Client: How does a nanobody grip a site where greasy side chains, charges of both signs and polar backbone lie close together? My target is the bacterial cobalamin biosynthesis protein CbiX.

The target sequence is: MAKLLFLGVHGSADPTNAAMPFIMANGAKQAGHEAQIVLANEAVDLLTGPVAENLVPFGWPPFKEILAETLAAKIPIHV

The starting nanobody is: EVQLVESGGGVVQPGGSLRLSCVASRITSEVELWAWYRQTPGNQRDWLATILNERIKLYADSVKGRFTVSRDNAKNTVYLQMNSLRPEDTALYYCRDDSRGYWGQGTLVTVSS

Here is the predicted structure of the unmutated complex.
């Protein structure tokens, strides 16, 4: 069991990298680790309604689904 | 199924203030990500504010400095304090559970002389 911190710094201009901290945190939690997310720079905008609703990372589910999983898993998010 | 009910709308003069409330019921778990939106006839709903926990609060530029979002988790309630209201703030105001996608029914705010 590890305690992992994932840093998000990308916003909607780079959808796949923007989603990656949440994808990785969800995966770490599923693997039985503790996970937290810190958002900085443009990544703070990922929590706004328009960005969260409309962001689609290449090759991954829509960000709103990834974020919903993160929130349901109670993974702490910091700014 | 979650039910969200807004209240506190009304008619107010320019420069006035209103406090909106939104209460969640029939919930199985706490609302994590609250948001406020507003809509004028013929337009899409505009995002205004987001609150995640009591510390993370984000605002649209159009309302930053005038509107303040807050929450009371014991009451499953989110608030929108609206100060320095302008005629262009006239709209139907909605709360939303942005993580699960549930909408309230809306409360009307009219800012008129």
């Amino acid at each position: 069991m590890a305690k992992l911190l994932f840093l998000g710094v990308h916003g909607s201009a780079d959808p796949t990298n923007a989603a990656m901290p949440f994808i990785m945190a969800n995966g770490a939690k599923q693997a039985g680790h503790e996970a937290q997310i810190v958002l900085a720079n443009e990544a703070v905008d990922l929590l706004t309604g328009p960005v969260a609703e409309n962001l689609v990372p290449f090759g991954w589910p829509p960000f709103k689904e990834i974020l919903a999983e993160t929130l349901a898993a109670k993974i702490p998010i910091h700014v | 199924e979650v039910q969200l009910v807004e209240s506190g709308g009304g008619v107010v003069q320019p420069g006035g203030s209103l406090r909106l409330s939104c209460v969640a019921s029939r919930i199985t778990s706490e609302v994590e990500l609250w948001a406020w939106y507003r809509q004028t006839p013929g337009n899409q709903r505009d995002w205004l504010a987001t609150i995640l926990n009591e510390r993370i609060k984000l605002y649209a530029d159009s309302v930053k400095g005038r509107f303040t979002v807050s929450r009371d988790n014991a009451k499953n309630t989110v608030y929108l304090q609206m100060n320095s209201l302008r005629p262009e703030d006239t709209a139907l105001y909605y709360c939303r559970d942005d993580s699960r996608g549930y909408w309230g029914q809306g409360t009307l705010v009219t800012v008129s002389s």

Consultant: Every structure and outcome we discuss is computed, and none is measured. Numbering runs sequentially along each chain, with no antibody scheme.

In the nanobody's first binding loop, CDR1, E32 and L33 rest on target L71, and E32 pairs with target K74. In CDR2, L52, I56 and L58 cover target V44, L47, T48 and I77 through V79. Framework W47 lies over target T48 through P50, and R96 in CDR3 forms a salt bridge with target E53.

Client: The first mutant is S99->T in CDR3, where serine grazes target A68 and L71. Does it undermine what the starting design does well?

Consultant: Yes, it is predicted to, so serine stays. Threonine settles against target A68, while binder L52 loses target L47. A branched side chain beside this helix may nudge the nanobody out of position.

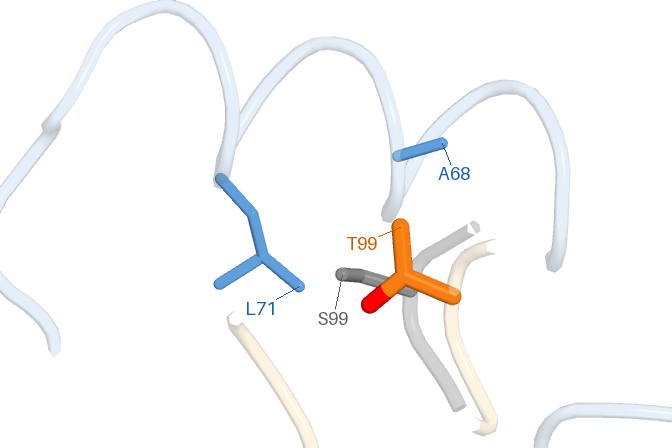
S99->T is shown with the old side chain in gray, the new one in orange, and target A68 and L71 in blue. Each close-up shows one of several predicted models, with close polar atoms joined by dashes; the text follows the consensus of the predictions, so the two can differ.

Client: What consequence does S99->G, at that same lightly touching position, have for binding?

Consultant: Predicted binding becomes stronger, making this the current lead. Glycine still only skims target A68 and L71, so the contacts don't explain the gain. Given the threonine result, less bulk or more backbone freedom may suit this spot.

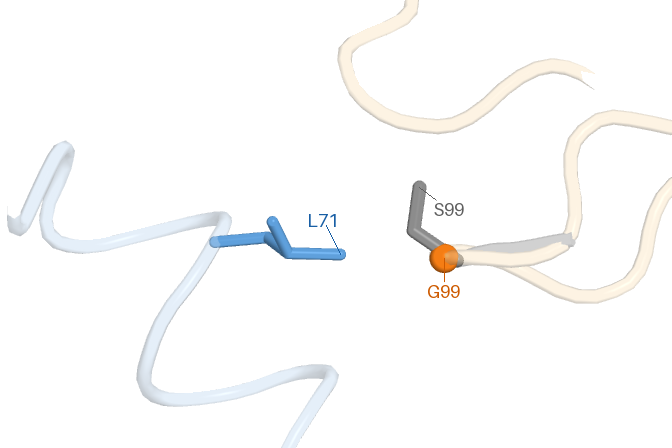
S99->G is shown beside target L71.

Client: Binder L52 in CDR2 sits against target L47 and I77. Does L52->Y reduce affinity?

Consultant: No, predicted affinity seems steady, and the lead keeps leucine. Tyrosine meets target L71 and I77 and hydrogen-bonds to the I77 backbone, but binder L58 loses target L47. The gains and losses may cancel.

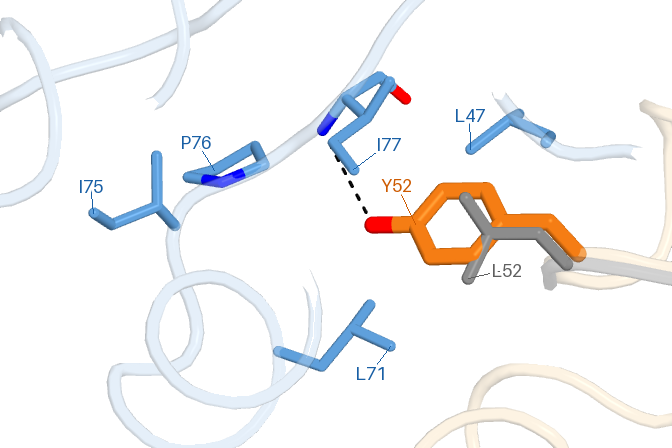
L52->Y is shown among target L47, L71 and I75 through I77.

Client: Binder L33 leans on target L71, and binder T50 brushes target L47 through G49. Would L33->Y with T50->N be a stronger or weaker candidate?

Consultant: Weaker, the prediction suggests, so neither is kept. Y33 contacts target L47, L67 and L71 and hydrogen-bonds to the L47 backbone. N50 contacts target T48 and bonds to the G49 backbone. However, binder W47, I56 and L58 lose target G49, H78 and V44, respectively. The new bonds may cost the wider fit, though neither swap can be singled out.

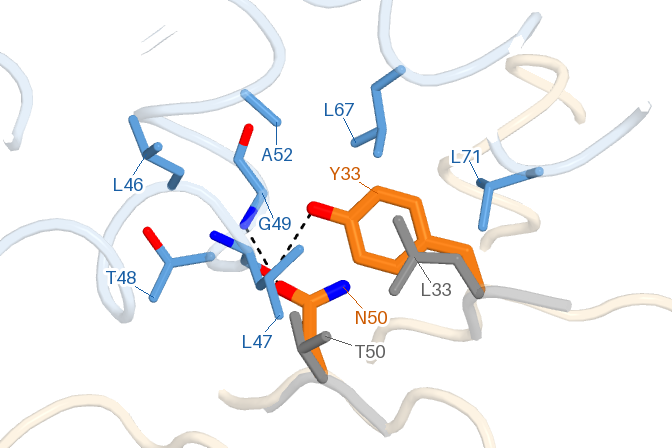
L33->Y and T50->N are shown with target residues including L47, T48, G49, L67 and L71.

Client: Should L33->I alone, at that contact with target L71, be considered a downgrade?

Consultant: Yes, a large predicted downgrade. Isoleucine still reaches target L71, but binder L52 loses target L47. Isoleucine branches closer to the backbone than leucine, so shape probably matters here as well as greasiness.

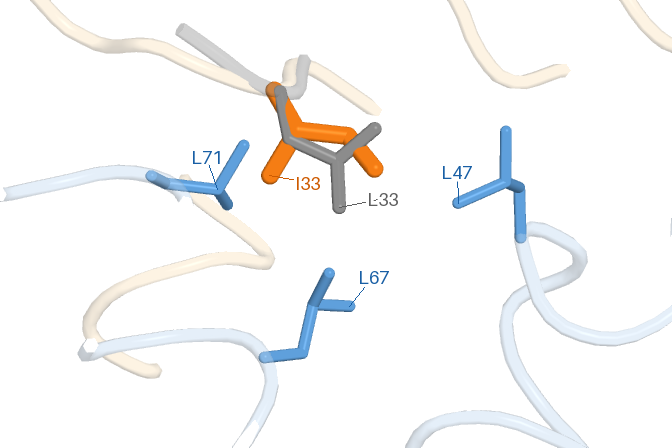
L33->I is shown near target L47, L67 and L71.

Client: Does L52->T, replacing the leucine on target L47 and I77, undermine the current lead?

Consultant: Yes, severely, according to the prediction. No reliable bound arrangement emerges. Threonine is shorter and more polar, and probably cannot cover those hydrophobic residues.

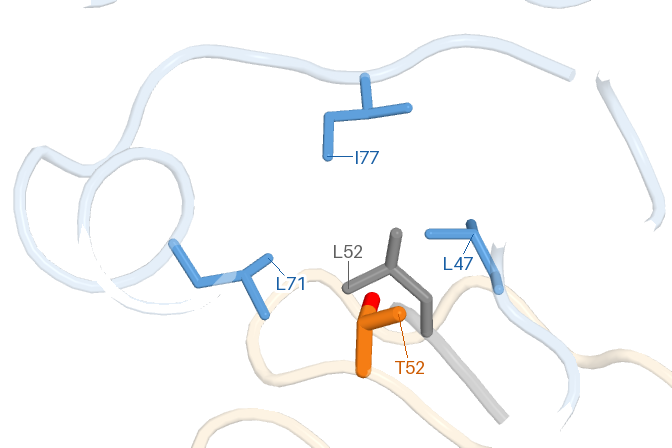
L52->T is shown with target L47, L71 and I77.

Client: Take L52->K at that position along with E32->V, replacing the glutamate that touches target L71 and pairs with K74. What happens to binding?

Consultant: It is predicted to become much weaker, with no trustworthy placement on the target. Valine cannot make the salt bridge, and lysine brings charge to a greasy patch. Either or both could be responsible.

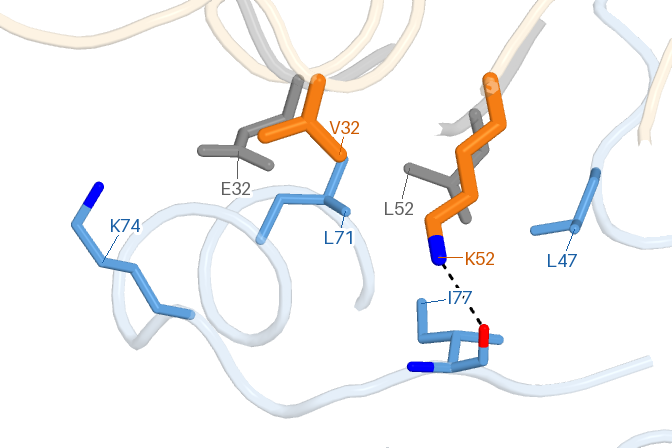
E32->V and L52->K are shown with target L47, L71, K74 and I77.

Client: Binder K57 in CDR2 makes no lasting contact with the target. Does K57->I reduce affinity?

Consultant: No, modelled affinity holds about level, and the lead stays as it is. Isoleucine makes no lasting contact either. Its neighbor I56 gains target L47 and I77 while binder L52 loses L47, which looks like an even trade.

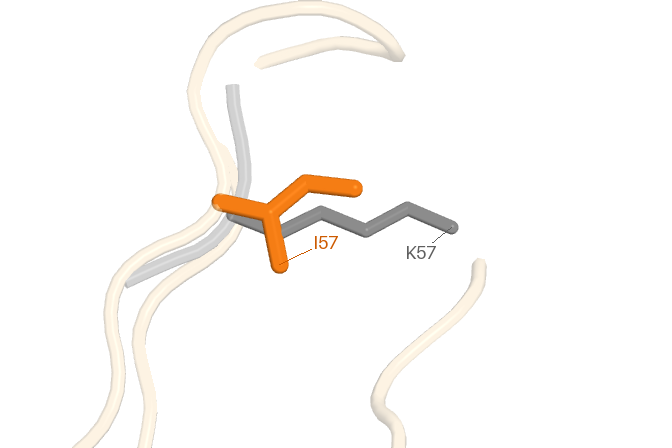
K57->I is shown with no target residue near enough to draw.

Client: Would L52->E, putting an acid where leucine meets target L47 and I77, make a stronger or weaker candidate?

Consultant: A weaker one, as modelled. Glutamate only grazes target L71 and I77, although binder I56 picks up I77. A carboxylate is costly to pull out of water, and these side chains probably offer little in return.

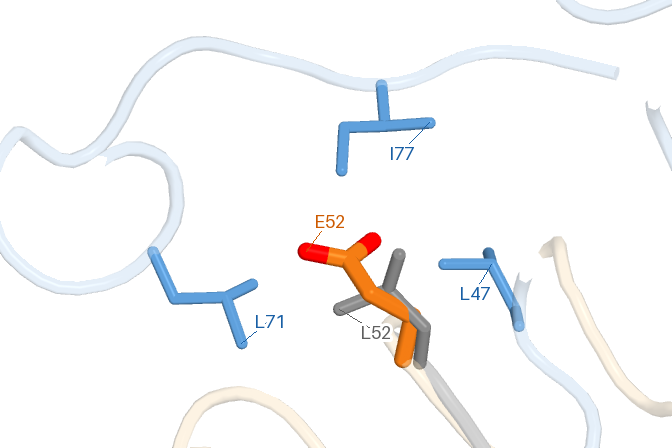
L52->E is shown beside target L47, L71 and I77.

Client: Binder E30 in CDR1 just reaches target K74. Is E30->D a downgrade?

Consultant: No, it is predicted to be essentially a lateral move, and it isn't adopted. The shorter aspartate has no stable target contact, suggesting that the glancing one contributes little.

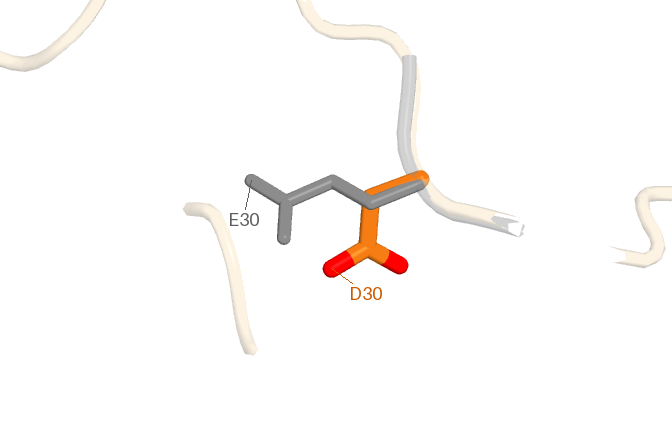
E30->D is shown with no target residue in drawing range.

Client: Binder L58 lies on target V44, L47 and T48, while binder G99 skims target A68 and L71. Does L58->A with G99->N undermine the current lead?

Consultant: Yes, the predicted damage is large, and the binding position becomes uncertain. Alanine removes hydrophobic surface, while asparagine adds bulk where threonine fares poorly. This mutant cannot separate the two effects.

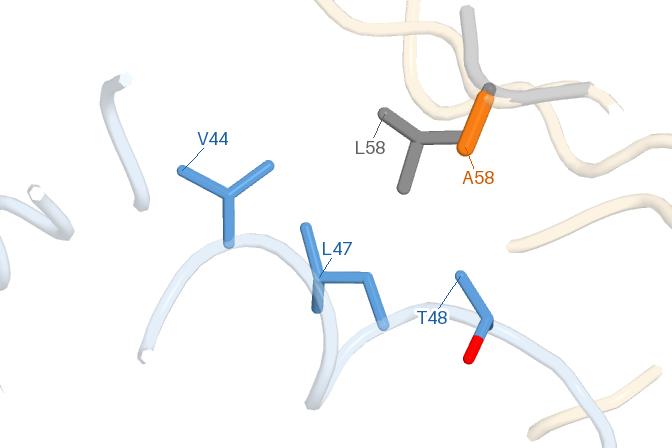
L58->A is shown with target V44, L47 and T48, with the mutant laid onto the earlier design's pose.

Client: Binder D98 in CDR3 lightly touches target G49. What consequence does D98->N have?

Consultant: Computed binding becomes much weaker. Asparagine keeps that light touch, binder T50 gains a hydrogen bond to the backbone of target L47, and binder L52 slips off L47. These modest shifts don't account for so large a drop.

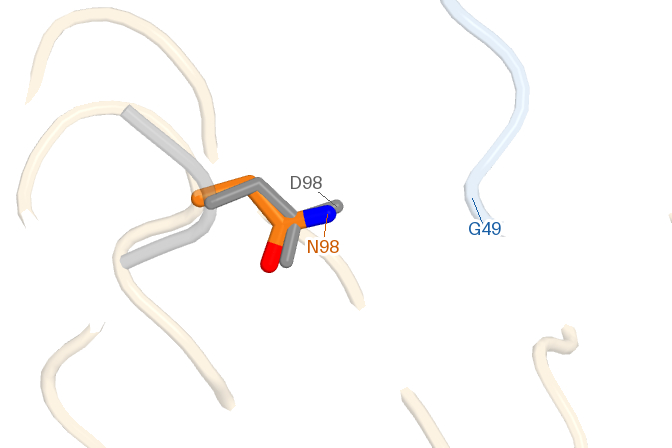
D98->N is shown near target G49.

Client: Does E32->K, at the position that rests on target L71 and pairs with K74, reduce affinity?

Consultant: Yes, predicted affinity falls sharply, and no dependable complex emerges. The likely cause is that attraction to target K74 becomes repulsion. The mutant containing E32->V also fits a need for this acid.

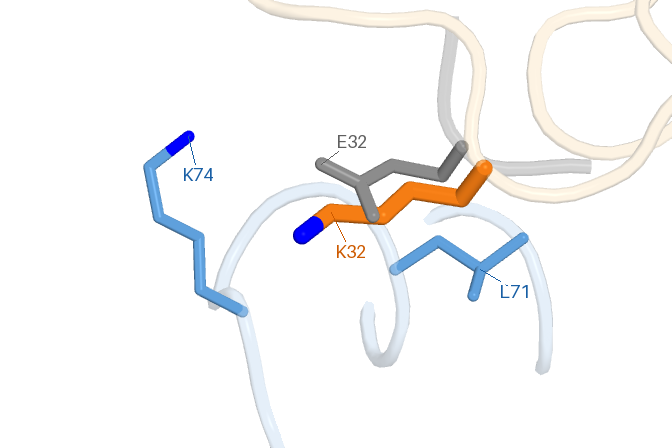
E32->K is shown with target L71 and K74.

Client: Now combine L52->Y with D98->V. The leucine contacts target L47 and I77, and the aspartate brushes target G49. Is that a stronger or weaker candidate?

Consultant: Stronger, by prediction, and both swaps join G99 in the current lead. Y52 contacts target L71 and I77 and bonds to the I77 backbone, while V98 skims target E53 and L67. Framework Y37 gains a hydrogen bond to target E53, and binder T50 settles on target L47 and bonds to its backbone.

Since L52->Y alone is neutral, valine seems to matter, by itself or together with tyrosine. Asparagine also removes the charge at 98, so valine's shape or hydrophobicity is the likelier explanation.

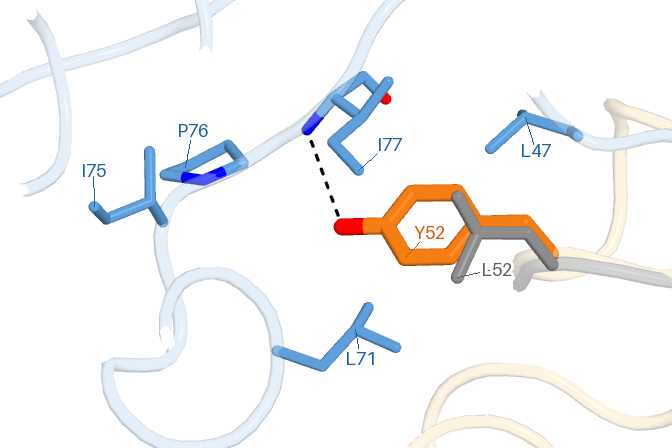
L52->Y is shown with target L47, L71, I75, P76 and I77.

Client: Binder R55 in CDR2 grazes target H78. Should we count R55->D as a downgrade?

Consultant: No, the prediction is a sideways step, and arginine stays. Aspartate holds no persistent contact. Tolerance of a charge reversal suggests that this position is peripheral.

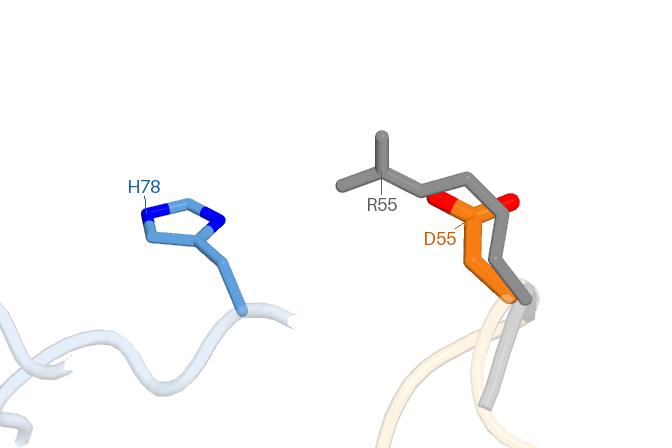
R55->D is shown near target H78.

Client: Binder K57 has no settled target contact in this lead either. Does K57->I undermine what the lead does well?

Consultant: No, it is predicted to build on it, and I57 is carried forward. It still has no partner, but binder I56 gains target I77 while Y52 loses target L71. The benefit is presumably indirect, perhaps through the loop's shape. As the same swap is neutral without Y52 and V98, it appears to depend on its surroundings.

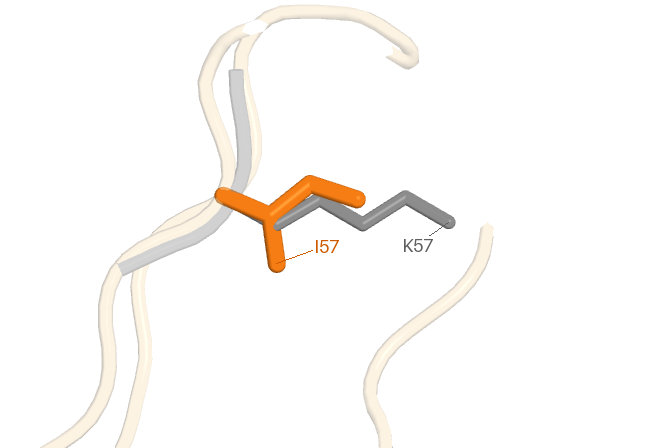
K57->I is shown without target residues, none being close enough.

Client: Binder E30 now lacks a regular contact, and Y52 lies on target I77 and bonds to its backbone. What do E30->D and Y52->L together do to binding?

Consultant: It is expected to weaken, so the lead stands. D30 finds no partner, and leucine touches target I77 without the hydrogen bond. That loss is the likelier cause, given the neutral result for E30->D in an earlier lead, but neither swap is isolated here.

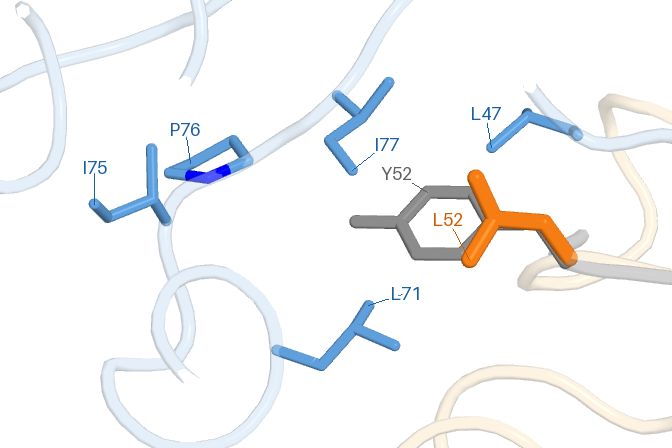
Y52->L is shown among target L47, L71 and I75 through I77.

Client: Binder T50 rests on target L47 and bonds to its backbone, and binder R55 now brushes target V79. Does T50->F with R55->M reduce affinity?

Consultant: Yes, predicted affinity drops steeply, with no convincing bound structure. Phenylalanine lacks threonine's hydroxyl and may be too large for the space. Position 55 tolerates aspartate, so I suspect F50, though methionine could contribute.

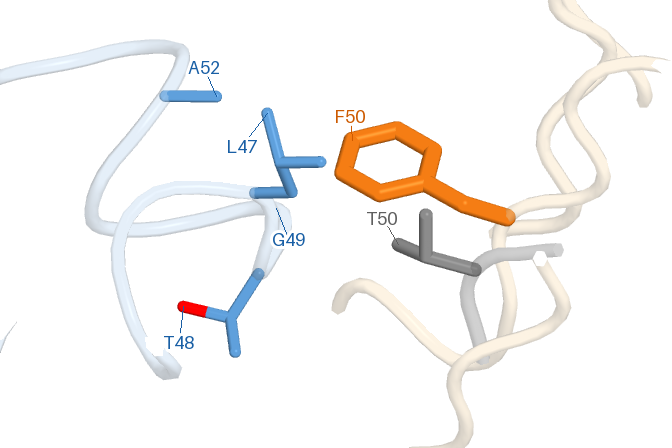
T50->F is shown with target L47, T48, G49 and A52.

Client: Which design comes out best overall?

Consultant: The one carrying L52->Y, K57->I, D98->V and S99->G. It is predicted to bind far better than the start, with a confidently modelled interface.

Its sequence is: EVQLVESGGGVVQPGGSLRLSCVASRITSEVELWAWYRQTPGNQRDWLATIYNERIILYADSVKGRFTVSRDNAKNTVYLQMNSLRPEDTALYYCRDVGRGYWGQGTLVTVSS

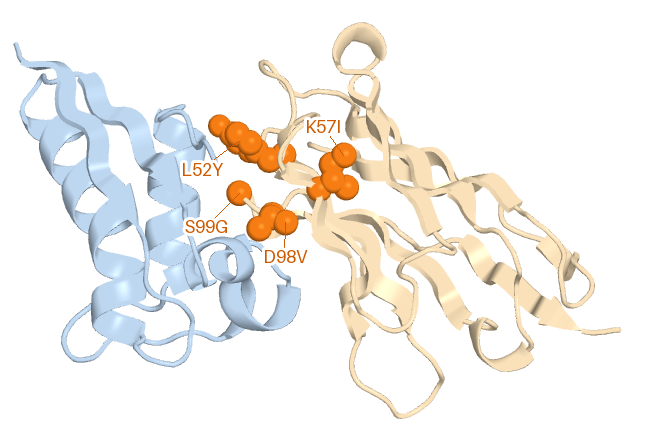
The whole final complex is shown with the target in pale blue, the binder in pale orange, and side chains that differ from the start as orange spheres.

Client: What does this target want from a binder?

Consultant: The predictions favor closely fitted hydrophobic contacts: binder L33 on target L71, W47 over target T48 through P50, L58 on target V44 and L47, and I56 along target I77 through V79. They favor residues that both pack and hydrogen-bond to backbone, with a small threonine at 50 for target L47 and a tyrosine at 52 for target I77. The target's charges take matching partners, with binder E32 for K74, and R96 and Y37 for E53. Binder R100 remains near target K74, a possible repulsion that no mutant tests.

At the margins, they favor glycine at 99, valine at 98 alongside Y52, and isoleucine at 57 once those are present. They argue against a positive charge at 32, isoleucine at 33, small polar or charged residues at 52, asparagine at 98 and added bulk at 99. Less certainly, because the evidence comes from paired swaps, they also discourage a large ring at 33 or 50 and a shortened side chain at 58.